Mutating a minibinder against a DUF3486 family protein

The starting design is a 63-residue minibinder with a long opening loop and two helices, set against a helical surface of its target, a DUF3486 family protein from the Terrabacteria group.

Target sequence: MREPEHHHLPAWVRRAFGQARPILADQLDALTGDARTQFERGIDDITSRINEGKFSQAFNYPQLILHGQELYRQQRREQAEAARAQRSLESARRRVQEALRDGAGRLTPEISARLNKSLRAADGVESVKAVEADVRQALDAAHGVEERRRDREISRTKSRIQKTATSSEPAEDWQDVLRRLQEQMTADESA

Starting binder: MKKKKRKKKDDSFPFRINKKAFARLLRFFYEEAKAVFKKNGNDELFKEFEKKLKELEKNYEKR

The binder's first helix lays Phe22, Leu25, Phe28 and Phe29 across the target's Ala16, Gln19, Pro62 and their neighbours, while its Glu32 forms a salt bridge with target Arg15. The binder's loop rests on target Tyr72, and its second helix reaches target Phe59, Leu66 and Gln69.

All structures and binding changes here are computed predictions, not experimental observations. Each round mutates the working design, the best so far, and is compared with it.

1. What does F29W do in the binder's first helix? It is predicted to be harmful. Phe29 sits among the target's Ala16, Ala58, Phe59, Tyr61 and Pro62, and with tryptophan the binder cannot be placed reliably. The larger ring may not fit this enclosed spot.

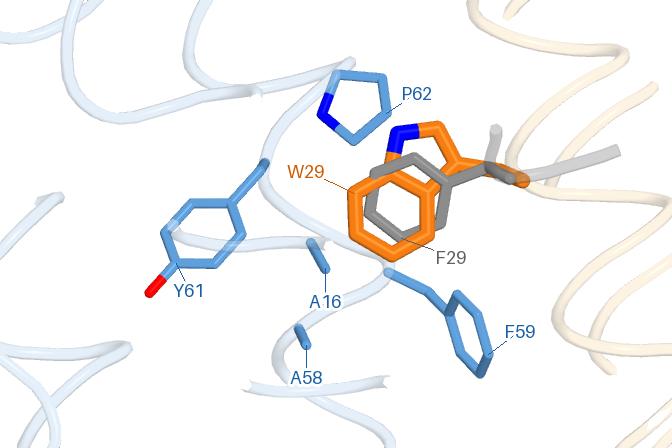
F29W is shown with target Ala16, Ala58, Phe59, Tyr61 and Pro62, with the old side chain gray, the new one orange and target residues blue. Each close-up shows one of several predicted models, with close polar atoms joined by dashes; only those that persist from model to model count as bonds in the text.

2. How does E32M fare, one turn along the helix? The mutation is predicted to be harmless, with no clear gain. The salt bridge to target Arg15 gives way to methionine lying against target Trp12 and Phe59. Nonpolar contact may roughly repay the lost charge pairing. The starting design stays.

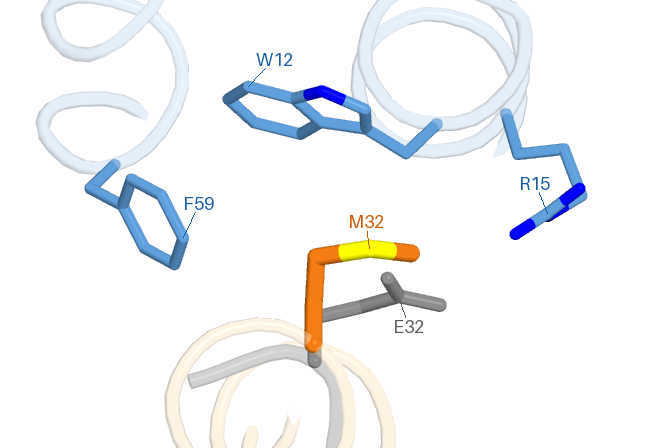
E32M is shown with target Trp12, Arg15 and Phe59, the old binder overlaid on the new pose.

3. What happens when L25N and E32A come together? The pair is predicted to be very harmful. Binder Leu25 had touched target Gln19, Ala20 and Pro62, Glu32 had held the salt bridge, and no dependable pose remains. A polar amide may suit the leucine's site poorly, but the mutations cannot be judged separately.

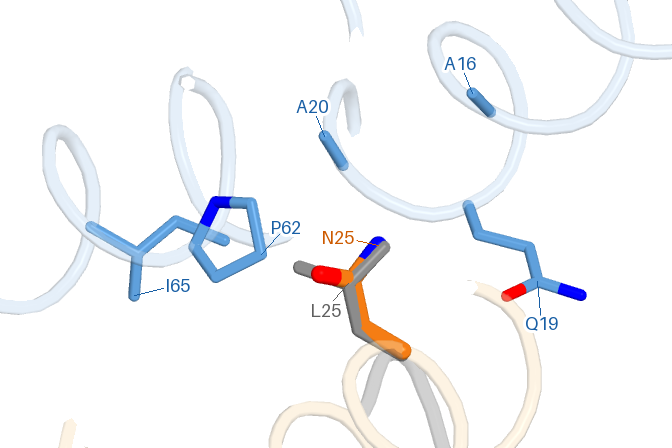
L25N is shown with target Ala16, Gln19, Ala20, Pro62 and Ile65.

4. What does F15W bring to the binder's loop? The predicted effect is neutral. Phe15 lay against target Gln69 and Tyr72, whereas tryptophan touches Leu66 and Gln69 and hydrogen-bonds to the latter. The larger ring seems only to trade partners, and is not kept.

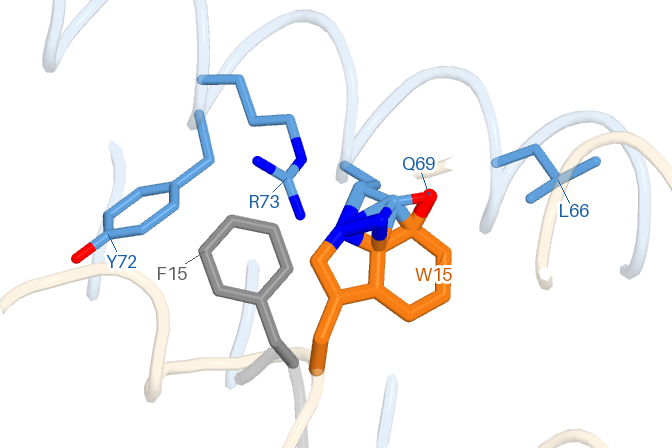
F15W is shown with target Leu66, Gln69, Tyr72 and Arg73.

5. How does the binder respond to F29K? Lysine is predicted to be very harmful. The ring that met target Phe59 and Pro62 is gone, and the binder's placement becomes uncertain. Burying a charge among largely nonpolar neighbours is probably costly.

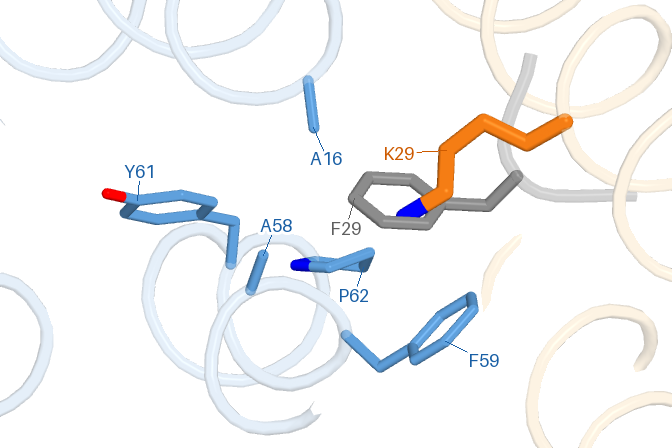
F29K is shown with target Ala16, Ala58, Phe59, Tyr61 and Pro62, the variant overlaid on the earlier pose.

6. What follows from L25D? On its own, this mutation is predicted to be very harmful. No settled pose replaces the leucine's fit against target Ala20 and Pro62. Aspartate is short and charged, and would probably shed water here without finding a partner.

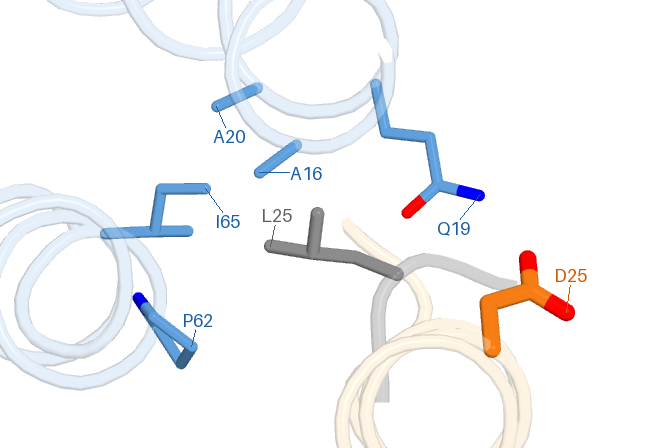
L25D is shown with target Ala16, Gln19, Ala20, Pro62 and Ile65.

7. What comes of F28I in the first helix? It is predicted to be helpful, and joins the working design. Phe28 touched target Arg15, Ala16 and Gln19, while isoleucine keeps Arg15 and Ala16 and reaches Trp12. Binder Arg24 now hydrogen-bonds to target Gln19, and binder Phe22 meets target Ile23, though the Glu32 salt bridge is lost. The compact side chain may let the helix seat better.

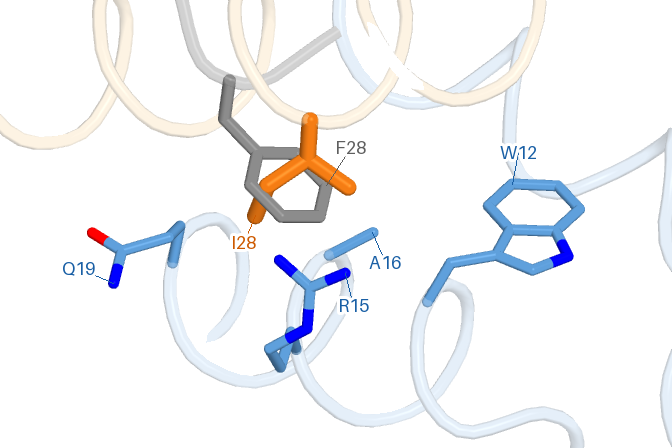
F28I is shown with target Trp12, Arg15, Ala16 and Gln19.

8. What does F49H do in the second helix? The change is predicted to be very harmful. Binder Phe49 rested against target Phe59, and with histidine the complex has no trustworthy arrangement. A smaller, more polar ring is probably a poor partner for that aromatic surface.

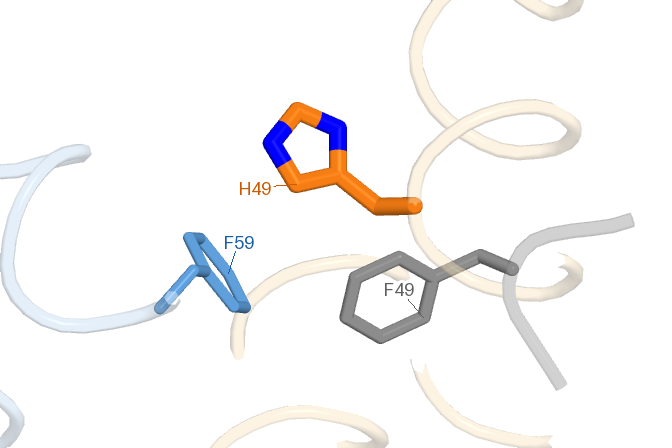
F49H is shown with target Phe59.

9. How do F15L and I28Q fare together? They are predicted to be very harmful. In the working design, Phe15 touches target Gln27 and Gln69, and Ile28 touches target Trp12, Arg15 and Ala16. The variant cannot be positioned with confidence. Glutamine may spoil a nonpolar contact, but this round cannot divide the blame.

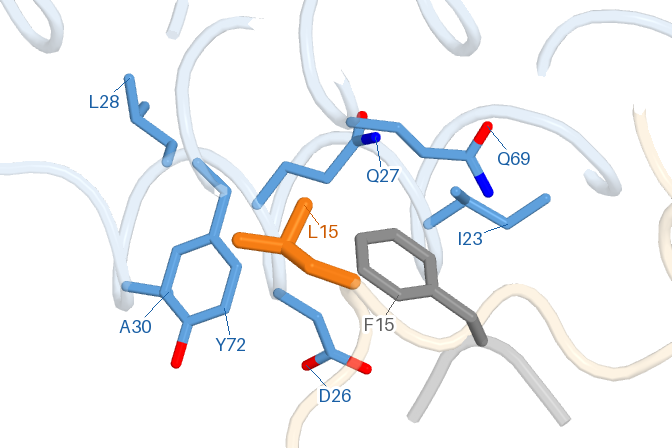
F15L is shown with target Ile23, Asp26, Gln27, Leu28, Ala30, Gln69 and Tyr72, the variant overlaid on the earlier pose.

10. What happens with F29Y and F49Y? The two tyrosines are predicted to be very harmful. Both original rings contact target Phe59, and adding a hydroxyl to each leaves the pose unresolved. Either group could be crowded or lack a hydrogen-bond partner.

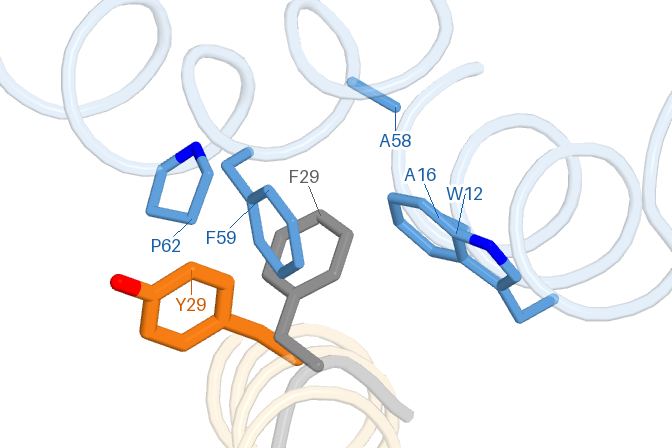
F29Y is shown with target Trp12, Ala16, Ala58, Phe59 and Pro62.

11. What is the effect of F29L with N59Q? This combination is predicted to be helpful, and both mutations are carried forward. Leu29 keeps the ring's contacts with target Trp12, Phe59 and Pro62 while giving up Ala16 and Ala58. Binder Gln59 touches target Leu66, as the asparagine did. Binder Leu25 gains target Tyr61, and binder Glu32 meets target Phe59 and hydrogen-bonds to Trp12. Leucine may fit more comfortably, though neither mutation is tested alone.

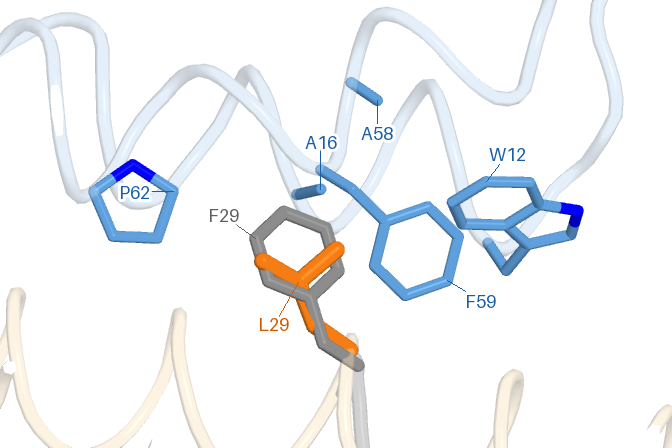
F29L is shown with target Trp12, Ala16, Ala58, Phe59 and Pro62.

12. How does L25K play out? It is predicted to be very harmful. Binder Leu25 now nestles against target Ala16, Tyr61 and Pro62, and lysine leaves no reliable pose. With asparagine and aspartate also faring badly, the likely problem is polarity, whatever the charge.

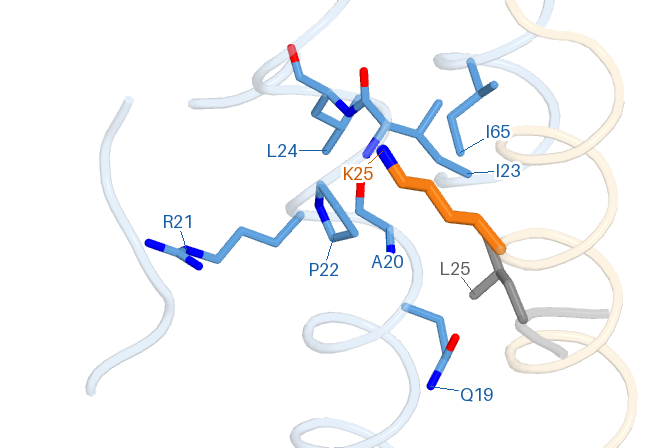
L25K is shown with target Gln19, Ala20, Arg21, Pro22, Ile23, Leu24 and Ile65, the variant overlaid on the earlier pose.

13. What about F15L with R63I, at the binder's tail? Together they are predicted to be harmless, without a clear benefit. The binder shifts, and Leu15 only grazes target Asp26 and Gln27, where the ring had met Gln27 and Tyr72. Binder position 63 trades a backbone hydrogen bond to target Arg73 for contact with Leu66 and Gln69. Gains and losses may cancel, and the pair is not kept.

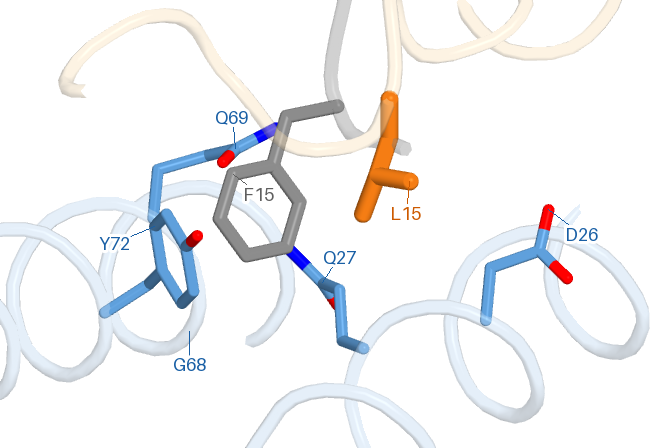
F15L is shown with target Asp26, Gln27, Gly68, Gln69 and Tyr72.

14. What does F15L do alone? It is predicted to be helpful, and enters the working design. Leu15 keeps target Gln27 and Tyr72, adds Asp26, and makes a backbone hydrogen bond to Tyr72. Binder Tyr60 also reaches target Ile23, though Glu32 loses its hydrogen bond to target Trp12. Leucine may let the loop settle closer. This suggests that R63I masked a benefit in round 13, and that I28Q was the burden in round 9.

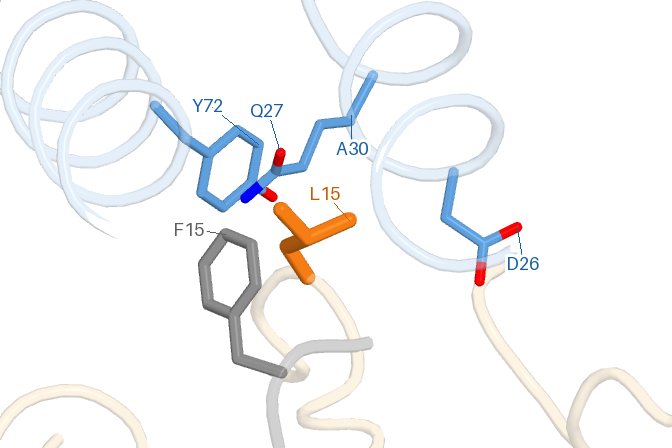
F15L is shown with target Asp26, Gln27, Ala30 and Tyr72, the old binder overlaid on the new pose.

15. What happens when I28F restores the original ring? The reversal is predicted to be very harmful. Phenylalanine keeps target Trp12, Arg15 and Ala16 and adds Gln19, but binder Leu15 loses target Asp26, Gln27 and its hydrogen bond to Tyr72. Extra bulk on the helix may unseat the loop, so a new local contact need not be a gain.

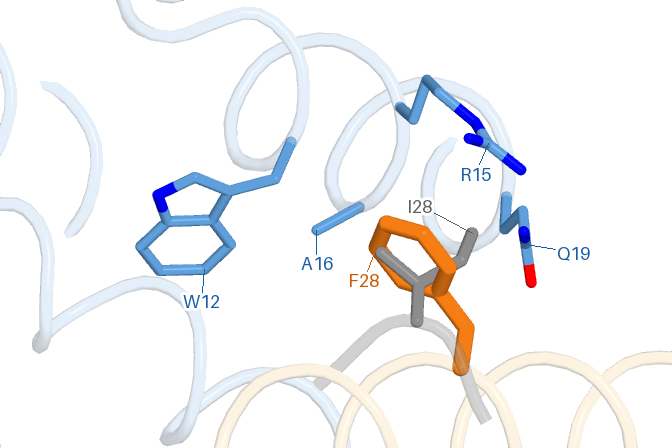
I28F is shown with target Trp12, Arg15, Ala16 and Gln19.

16. How do L53I and K62V affect the second helix and tail? They are predicted to be harmful. Binder Leu53 touched target Trp174, and binder Lys62 made a backbone hydrogen bond to target Arg73. Neither replacement keeps a lasting contact. The binder shifts and Leu15 loses its hydrogen bond to target Tyr72, which may add to the cost.

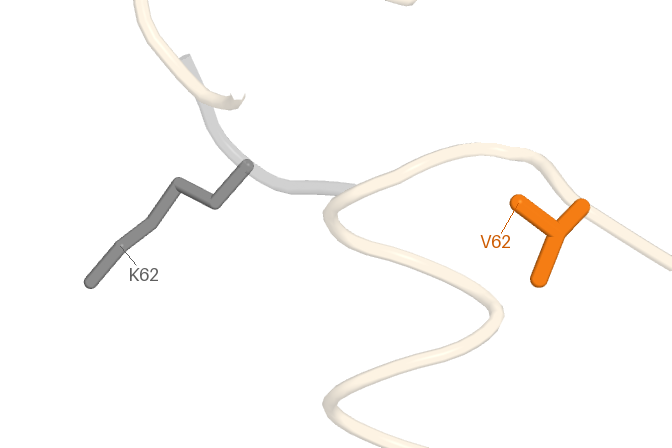
K62V is shown with the old binder overlaid on the new pose and no target residue near enough to draw.

17. What if L53I is paired with F37L? The result is predicted to be harmless but no better, so the working design stands. Position 53 again lets go of target Trp174, and binder position 37 leaves target Leu181 and Gln184. These contacts appear dispensable, which hints that K62V mattered more in round 16.

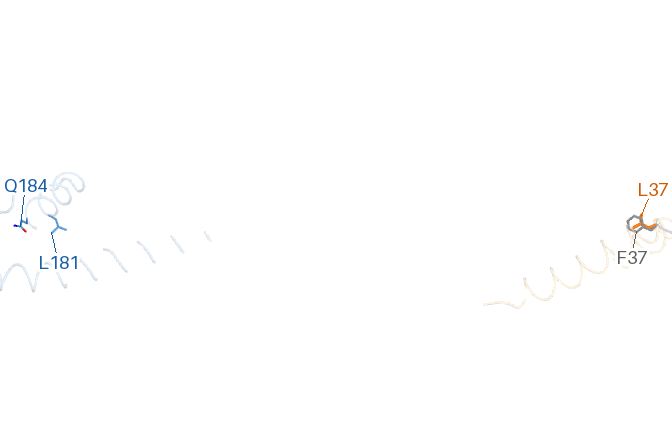
F37L is shown with target Leu181 and Gln184.

18. What do L15I and L53K do together? This pairing is predicted to be very harmful. Ile15 touches target Gln27, Ala30 and Tyr72 but loses Asp26 and the backbone hydrogen bond, while Lys53 does not hold on to target Trp174. Branching near the backbone may disturb the loop, or the new charge may be unwelcome. The contacts do not settle which.

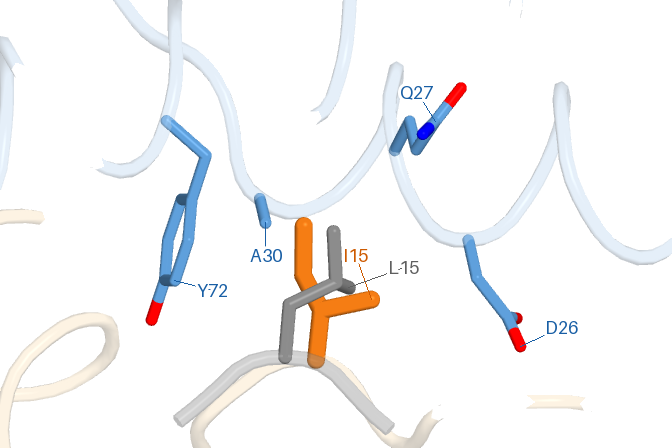
L15I is shown with target Asp26, Gln27, Ala30 and Tyr72.

The best design overall comes from round 14 and carries F15L, F28I, F29L and N59Q. It is predicted to bind far better than the starting design, with a confidently modelled interface.

Final binder: MKKKKRKKKDDSFPLRINKKAFARLLRILYEEAKAVFKKNGNDELFKEFEKKLKELEKQYEKR

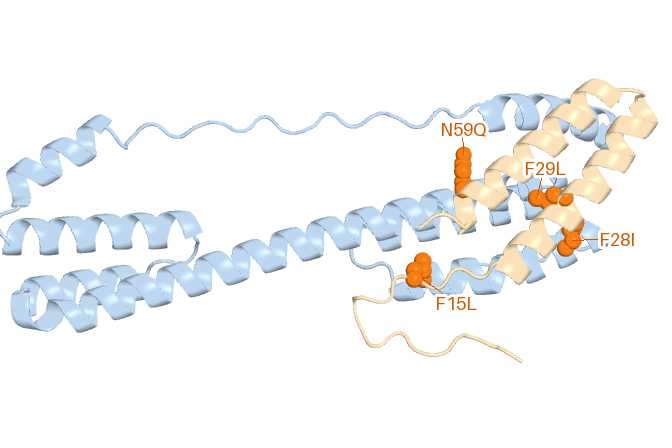
The whole final complex is shown with the target pale blue, the binder pale orange and side chains that differ from the start as orange spheres.

The predictions favor a binder whose first helix offers medium-sized nonpolar side chains to the target's Trp12, Ala16, Phe59, Tyr61 and Pro62. That means leucine at binder position 25, isoleucine at 28 and probably leucine at 29. They also favor phenylalanine at binder position 49, against target Phe59, Trp174 and Val177, and leucine at 15, with a backbone hydrogen bond to target Tyr72. Binder positions 32 and 37 appear more forgiving, and the salt bridge to target Arg15 seems optional. The predictions argue against polar or charged side chains at binder positions 25, 28, 29 and 49, a return to phenylalanine at 28, and a larger ring at 29.